Interviewer: What is the target, and where does the binder sit on it?

Designer: It is a HIT domain-containing protein from Nocardioides. The binder, a nanobody, starts on a patch of hydrophobic side chains bordered by acidic ones. All structures and outcomes here are predictions from a model, and none has been tested experimentally.

Interviewer: The target sequence is: MSATSDDCIFCTIVAGEIPADVIGRSEHAIAFKDLNPQAPFHALVVPLDHHENVAASAAADPAVIGHLVALADTVARESGNPDYRLVANTGAAVGQSVFHTHFHVLGGSSRMSESLI

The starting nanobody is: QVQLVESGGGLVQAGGSLRLSCAASGNGFYILAMGWYRQTPGSQRELVATISMGFAPDAGNTNYVDSVKGRFTISGDNAKNTVYLQMSSLKPEDTAVYYCNLDAILLRKREEYDYWGQGTQVTVSS

Predicted structure:
């Protein structure tokens, strides 16, 4: 069963109805710190419109993906992290737990492994 | 419906330690803060410790009543919706029923609610 926008925590953050550590905003997206950082810099970049995953967002409006990547780059650079990984998980089996499109932005380590997994 | 389950209470000698835990279960809520209160018969429930949780910039911030500072440590695990109270250097005056408290938003209603556990007895013998 997919989550609706009215019980989606990211929709609630986008609406400003629960607090988040917001570090960037554009016309199309919001960026905020992850609550369980997996790197010295770990942010989430989230489109304002609700879709369940990146593919669904792209199907609805391909331009939104570019907007997400642009905001990710901006907040990473402004936080002093010009080197970063950009990760999107699609599906619960690969660790997606919030079914609202988001990119993880992971940076702040000169020693990140060359292995992807 | 949100439920809180406390565990870890019991009988311990003065100077000893206990670790309380409280897990929030259910769906459709967002945790703002969790904490511990305690109560003895005939008295009002009193704050012991709180911790802010979630995505807010103040997540992880703690507050303690003066009588437990340096002896008790509250910590939270956002992934498990769980709060812990590590109690050390226990005194007979710490004997009470300890209640878990949850301050949460129900996401569908966008309304803040305050929830309480059933309580767990802590008894410190001299």
């Amino acid at each position: 069963m997919s989550a609706t926008s009215d019980d989606c925590i990211f929709c609630t953050i986008v609406a400003g109805e629960i607090p988040a550590d917001v570090i960037g905003r554009s016309e199309h997206a919001i960026a905020f710190k992850d609550l369980n950082p997996q790197a010295p810099f770990h942010a989430l970049v989230v489109p304002l419109d609700h879709h369940e995953n990146v593919a669904a967002s792209a199907a609805a409006d391909p331009a939104v993906i570019g907007h997400l990547v642009a905001l990710a780059d901006t907040v990473a650079r402004e936080s002093g992290n010009p080197d970063y990984r950009l990760v999107a998980n699609t599906g619960a089996a690969v660790g997606q737990s919030v079914f609202h499109t988001h990119f993880h932005v992971l940076g702040g380590s000169s020693r990140m492994s060359e292995s992807l997994i | 419906q949100v439920q809180l389950v406390e565990s870890g209470g019991g009988l311990v000698q003065a100077g000893g330690s206990l670790r309380l835990s409280c897990a929030a279960s259910g769906n459709g809520f967002y945790i703002l803060a969790m904490g511990w209160y305690r109560q003895t018969p005939g008295s009002q429930r009193e704050l012991v410790a709180t911790i802010s949780m979630g995505f807010a910039p103040d997540a992880g911030n703690t507050n303690y009543v003066d009588s437990v500072k340096g002896r008790f440590t509250i910590s939270g695990d956002n992934a498990k919706n769980t709060v812990y109270l590590q109690m050390s250097s226990l005194k007979p005056e710490d004997t009470a029923v300890y209640y878990c408290n949850l301050d949460a938003i129900l996401l569908r209603k966008r309304e803040e609610y305050d929830y309480w556990g059933q309580g767990t007895q802590v008894t410190v013998s001299s």

Numbering runs sequentially along each chain, with no antibody scheme. What touches what?

Designer: In the binder's CDR1, Y30 rests against target I9 and I18. In CDR2, F55 lies against target I9, I13, A20, F32 and L35, while A56 and P57 meet target P19 and D21. In CDR3, L107 covers target D7 and I9, and R108 and R110 form salt bridges with target D7 and E17, respectively.

Interviewer: Does D58G, in CDR2, improve recognition of the target?

Designer: Yes, predicted recognition improves, and this becomes the best design so far. D58 has no steady contact, and G58 only grazes target Q38. But the loop settles differently, with binder F55 now among target F10, F32, L35, L44 and V98. Losing a charge or gaining backbone freedom may allow that fit.

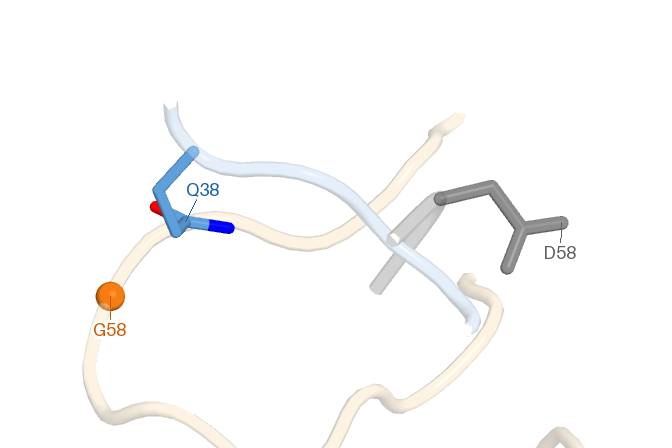
D58G near target Q38, with the old binder laid onto the new pose, the old side chain gray, the new one orange and target residues blue. Each close-up shows one of several predicted models, with close polar atoms joined by dashes; the description keeps to bonds found in a majority of the models.

Interviewer: With S52D, L107F and R110Y added, would the binder hold on more firmly?

Designer: No, far less firmly in the prediction, so all three are dropped. S52, in CDR2, makes a backbone hydrogen bond with target N36, L107 covers target D7 and I9, and R110 pairs with target E17. Tyrosine cannot keep that salt bridge, but the mutant has no reliable placement, and no single mutation can be blamed.

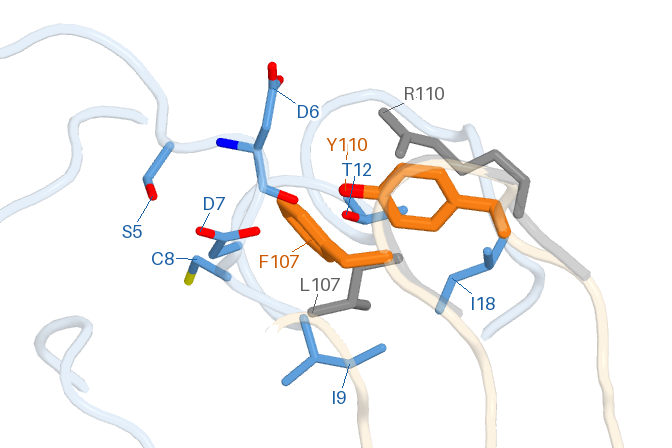
R110Y and L107F laid onto the earlier pose, with target S5, D6, D7, C8, I9, T12 and I18.

Interviewer: Is binding better after S52G alone, or not?

Designer: It is predicted to be far worse, so serine stays. The model no longer settles on a binding position. Glycine may loosen the stretch of CDR2 that hydrogen-bonds to target N36.

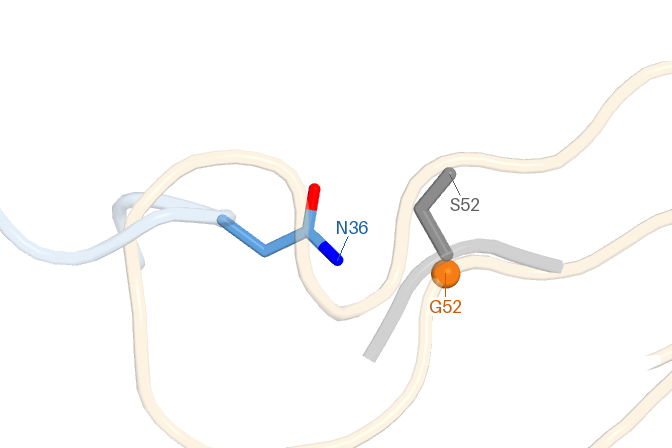
S52G laid onto the earlier pose, beside target N36.

Interviewer: Weaker or stronger: the binder with G28L and Y30N in CDR1?

Designer: Much weaker, as modelled, and neither is kept. G28 brushes target D7, and Y30 leans on target I9. Leucine could crowd the loop, and asparagine offers less hydrophobic surface, though there is no dependable pose to check either idea.

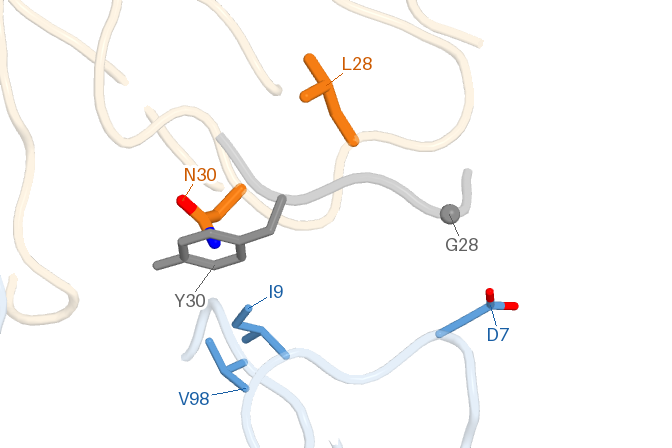
Y30N and G28L laid onto the earlier pose, with target D7, I9 and V98.

Interviewer: Is binding preserved, improved or reduced following G58Y and R108H?

Designer: Predicted binding is sharply reduced, so the D58G design stands. In it, G58 grazes target Q38 and R108 only skims target D6. Such light contacts don't explain so large a loss.

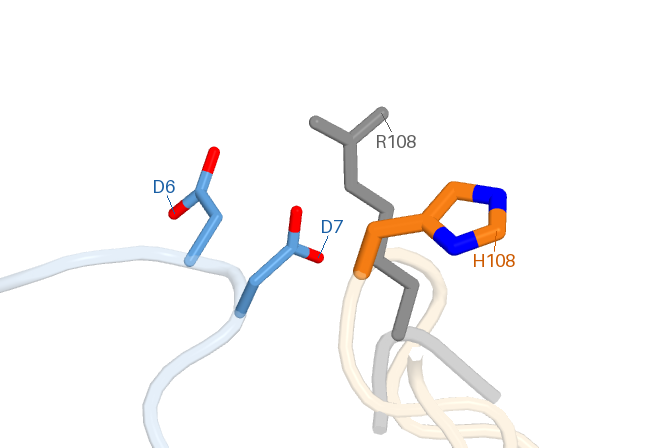
R108H beside target D6 and D7.

Interviewer: What do L32E, G54D and A56I do to binding?

Designer: They greatly weaken computed binding and are discarded. Binder L32, in CDR1, just reaches target L35. In CDR2, G54 skims target D34, L35 and N36, and A56 lightly meets target D34, Q38, H42 and H104. New negative charge near that aspartate, or extra bulk, could be why no clear pose emerges.

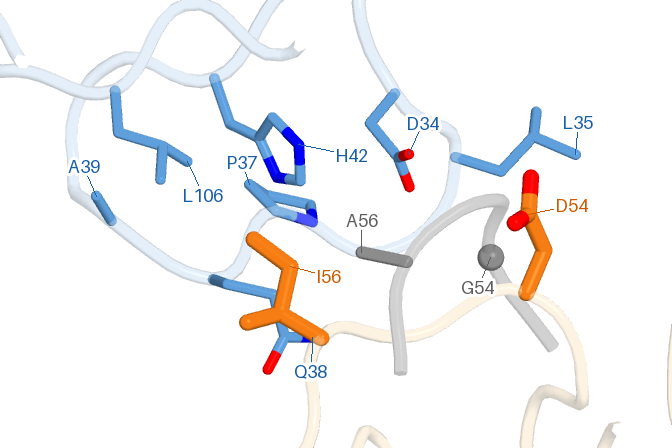
G54D and A56I laid onto the earlier pose, with target residues including D34, L35, Q38 and H42.

Interviewer: Do Y30L, S52R and F55I confer improved recognition?

Designer: No, predicted recognition worsens greatly, and the set is dropped. It alters the residue bonded to target N36 and removes two rings, Y30 from target I9 and F55 from its hydrophobic pocket. Lost aromatic packing is plausible as a cause, but this mutant cannot separate the three.

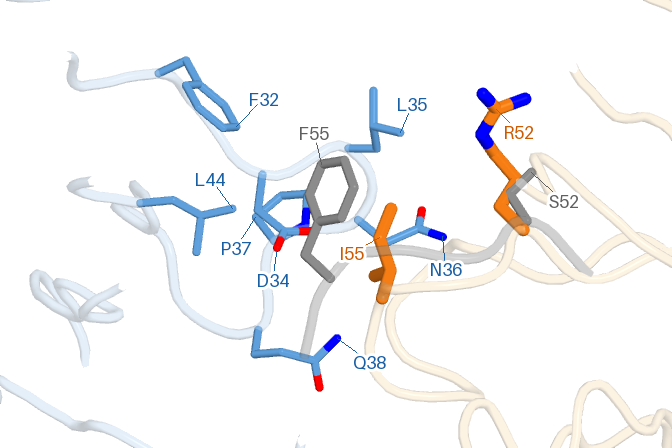
F55I and S52R laid onto the earlier pose, with target residues including F32, D34, L35, N36 and L44.

Interviewer: Would G28T, S52L and P57Y give a firmer hold?

Designer: No, the expected hold is far looser, and none carries forward. G28 sits by target D7, S52 bonds with target N36, and P57 rests on target G95. Replacing proline might unsettle the shape of CDR2, although either other mutation could contribute.

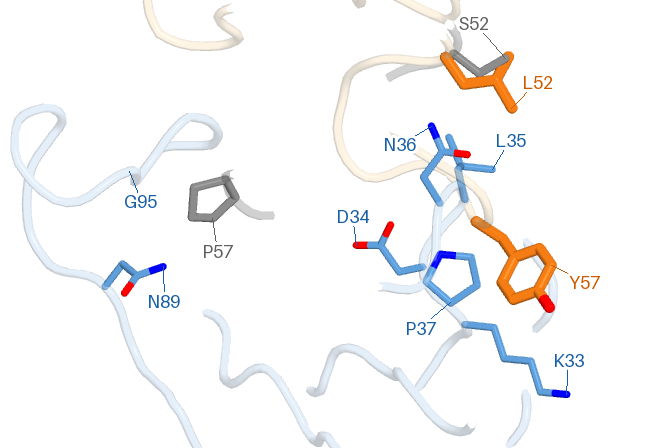
P57Y and S52L laid onto the earlier pose, with target residues including D34, N36, N89 and G95.

Interviewer: Is binding better after G54L by itself?

Designer: No, it is computed to be much worse, so glycine stays. G54 lies lightly along target D34, L35 and N36, whereas the leucine mutant finds no convincing position. There may be no room for the side chain, or the turn may need backbone angles that favor glycine.

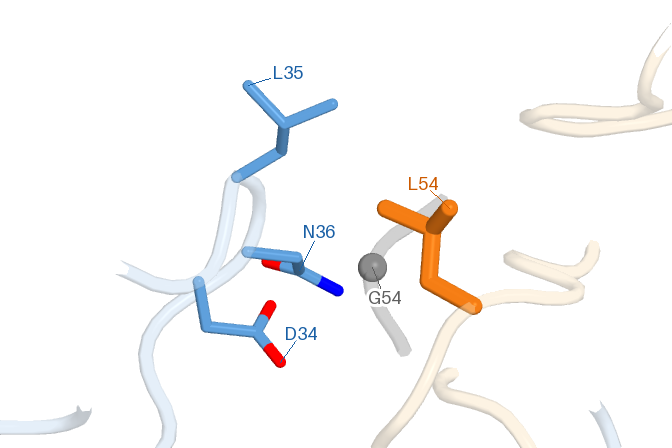
G54L with target D34, L35 and N36.

Interviewer: Weaker or stronger with S52A and R108I?

Designer: Far weaker, by prediction, and both are set aside. Alanine removes a hydroxyl near target N36, and isoleucine removes a positive charge near target D6. Either might matter, but the mutant's placement is too uncertain to tell.

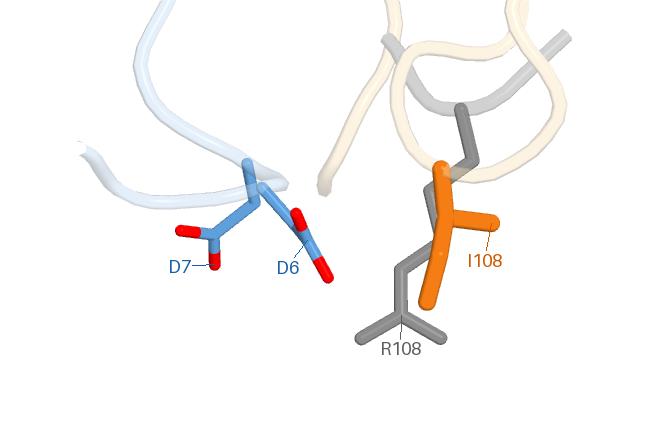
R108I beside target D6 and D7.

Interviewer: Following L32F, M53P and A56G, is binding preserved, improved or reduced?

Designer: Heavily reduced in the model, so the best design so far is unchanged. All three original residues make only glancing contacts, with binder M53 beside target L35 and N36. Proline restricts a backbone and glycine frees it, so CDR2 may change shape on either side of F55.

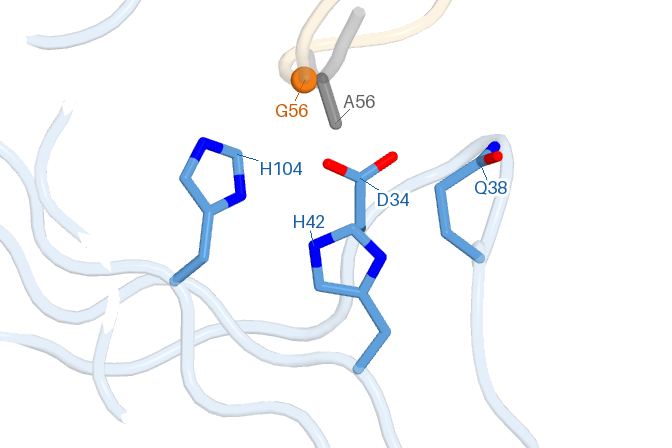
A56G with target D34, Q38, H42 and H104.

Interviewer: What do Y30K and F55S do to binding?

Designer: They weaken predicted binding severely and are not kept. Y30 covers target I9, while F55 fills the pocket and makes a backbone hydrogen bond with target D34. A charged lysine and a small polar serine are probably poor partners for these greasy surfaces.

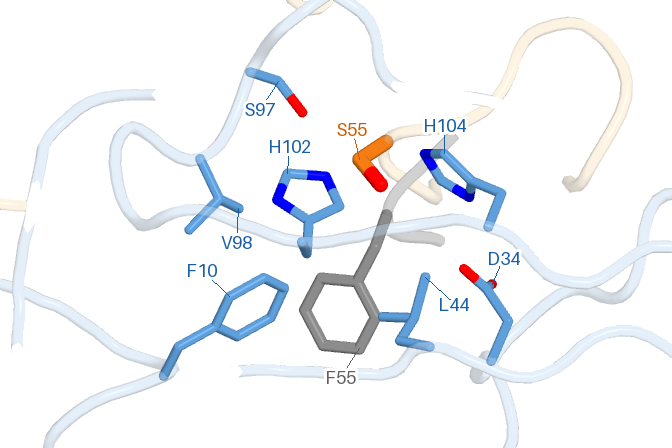
F55S laid onto the earlier pose, with target F10, D34, L44, S97, V98, H102 and H104.

Interviewer: Does F55I with A56N improve recognition?

Designer: No, modelled recognition is far worse, and the pair is dropped. Isoleucine is hydrophobic but lacks the flat ring that meets target F10 and F32. Asparagine also adds bulk where alanine just reaches target H42 and H104, so the cause remains ambiguous.

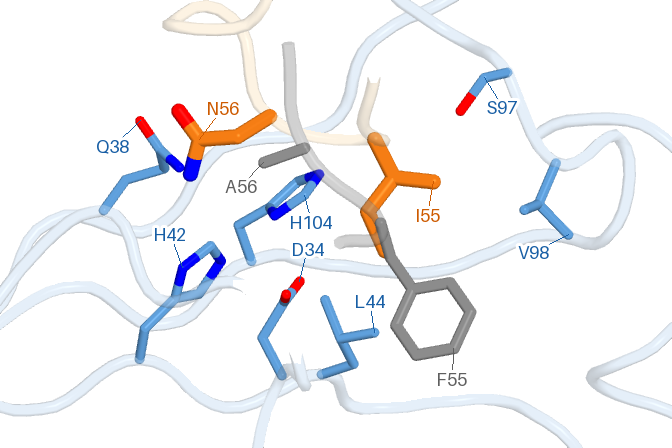
F55I and A56N with target D34, Q38, H42, L44, S97, V98 and H104.

Interviewer: With G54P and R108S, would the binder hold on more firmly?

Designer: No, it is predicted to hold far less firmly, and neither is kept. Proline stiffens the turn that runs along target D34, L35 and N36, and serine takes away the charge near target D6. The loss fits the preference for glycine suggested by G54L, though R108S may share the blame.

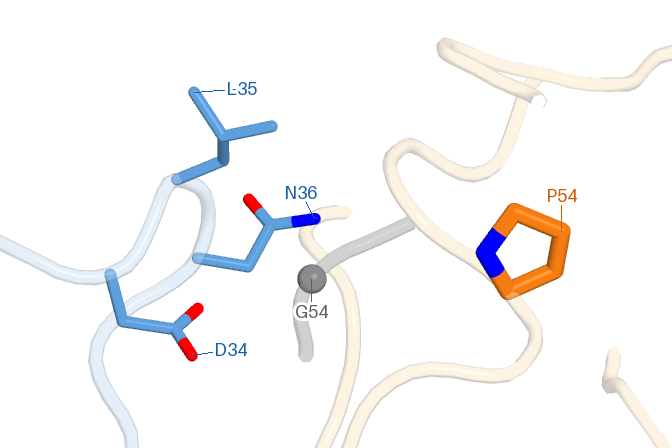
G54P laid onto the earlier pose, with target D34, L35 and N36.

Interviewer: Is binding better after only F55T, or not?

Designer: It is expected to be far worse, so F55 remains. Here, replacing the ring is enough to lose a trustworthy pose. Threonine is probably too short and polar to fill the space among target F10, F32, L35, L44 and V98.

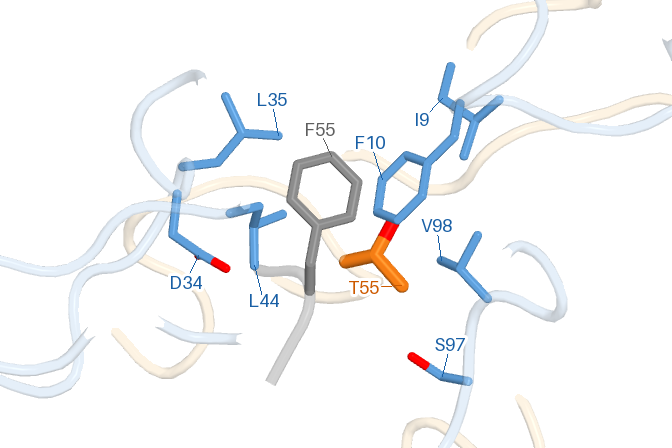
F55T laid onto the earlier pose, with target I9, F10, D34, L35, L44, S97 and V98.

Interviewer: Weaker or stronger: the binder with S52R and R110K?

Designer: Stronger, as predicted, and both join D58G in the best design so far. R52 keeps the backbone hydrogen bond with target N36. K110, like the arginine before it, lies against target T12 and E17 and forms a salt bridge with the latter. The contacts are unchanged, so they don't explain the gain, and neither mutation can take sole credit. Arginine can evidently fit at position 52, which suggests that the earlier loss with Y30L, S52R and F55I owes more to the missing rings.

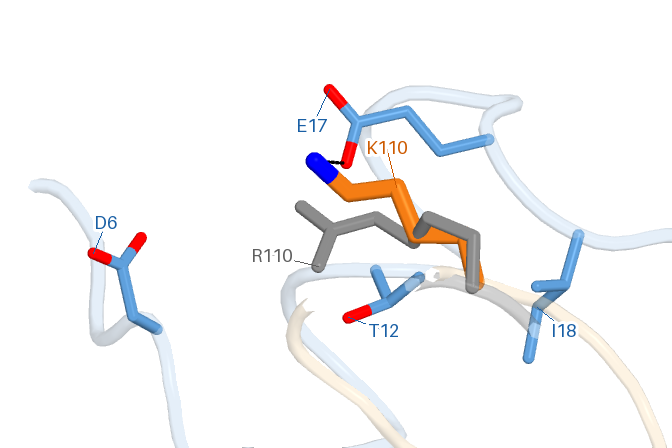
R110K with target D6, T12, E17 and I18.

Interviewer: Is binding preserved, improved or reduced following L32Y, A33S and L106I?

Designer: Computed binding is improved, and all three carry forward. Where binder L32 only grazes target L35, Y32 rests against both target I9 and L35. Its broad ring may span those two hydrophobic side chains better than leucine can. Binder positions 33, in CDR1, and 106, in CDR3, have no lasting contact before or after. Tyrosine is therefore a plausible source of the gain, but the other two could help by shaping their loops.

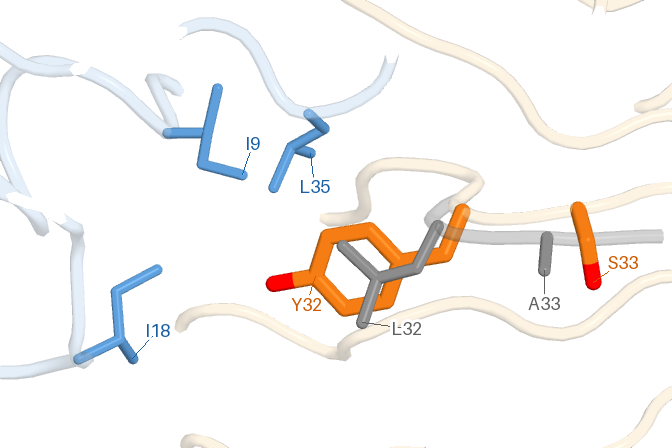
L32Y and A33S with target I9, I18 and L35.

Interviewer: What does L107Q do to binding?

Designer: It greatly weakens predicted binding, so leucine stays. L107 covers target D7, C8 and I9, and with glutamine the model cannot place the binder with any confidence. The two side chains are similar in size, so the likely problem is a polar amide where the target offers hydrophobic contact.

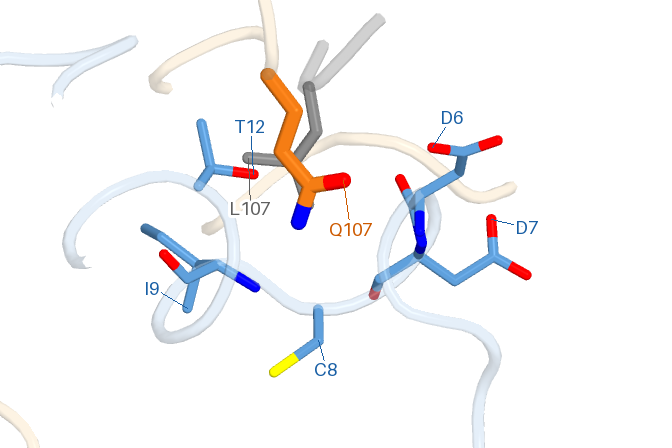
L107Q with target D6, D7, C8, I9 and T12.

Interviewer: Which design is best overall?

Designer: The one carrying L32Y, A33S, S52R, D58G, L106I and R110K. It is predicted to bind far better than the starting nanobody, although confidence in its modelled interface is only moderate.

Its sequence is: QVQLVESGGGLVQAGGSLRLSCAASGNGFYIYSMGWYRQTPGSQRELVATIRMGFAPGAGNTNYVDSVKGRFTISGDNAKNTVYLQMSSLKPEDTAVYYCNLDAIILRKKEEYDYWGQGTQVTVSS

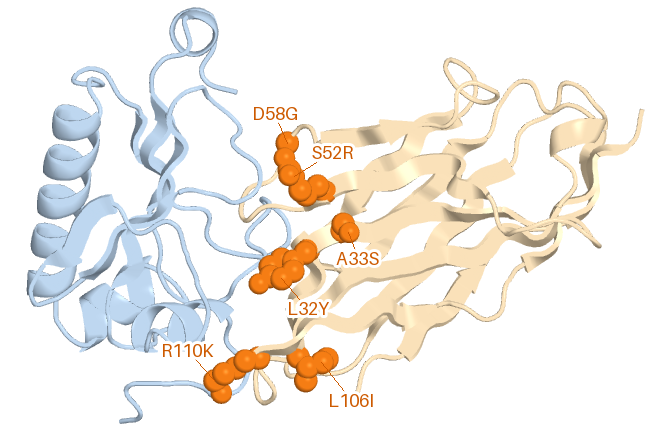
The whole final complex, with the target pale blue, the binder pale orange and the side chains that differ from the start shown as orange spheres.

Interviewer: What does this target want from a binder?

Designer: The predictions favor a phenylalanine at binder position 55, seated among target I9, F10, F32, L35, L44 and V98, with a backbone hydrogen bond to target D34. Around it they favor glycines at positions 54 and 58, probably to let CDR2 fit closely. In that loop, binder P57 rests on target G95, R52 makes a backbone hydrogen bond with target N36, and A59 does so with target N36 and Q38.

They also favor hydrophobic cover for target I9, supplied by the binder's Y30 and Y32 rings and by L107. Further out, binder I105 meets target I18, framework A79 meets target A92 and S97, and a positive side chain at position 110 pairs with target E17.

The clearest things to avoid come from the single mutants: a small polar residue at binder position 55, bulk at 54, glycine at 52 and a polar amide at 107. Replacing binder Y30, A56 or R108 also looks risky in the predictions, but those change only alongside other residues, so their individual roles remain uncertain.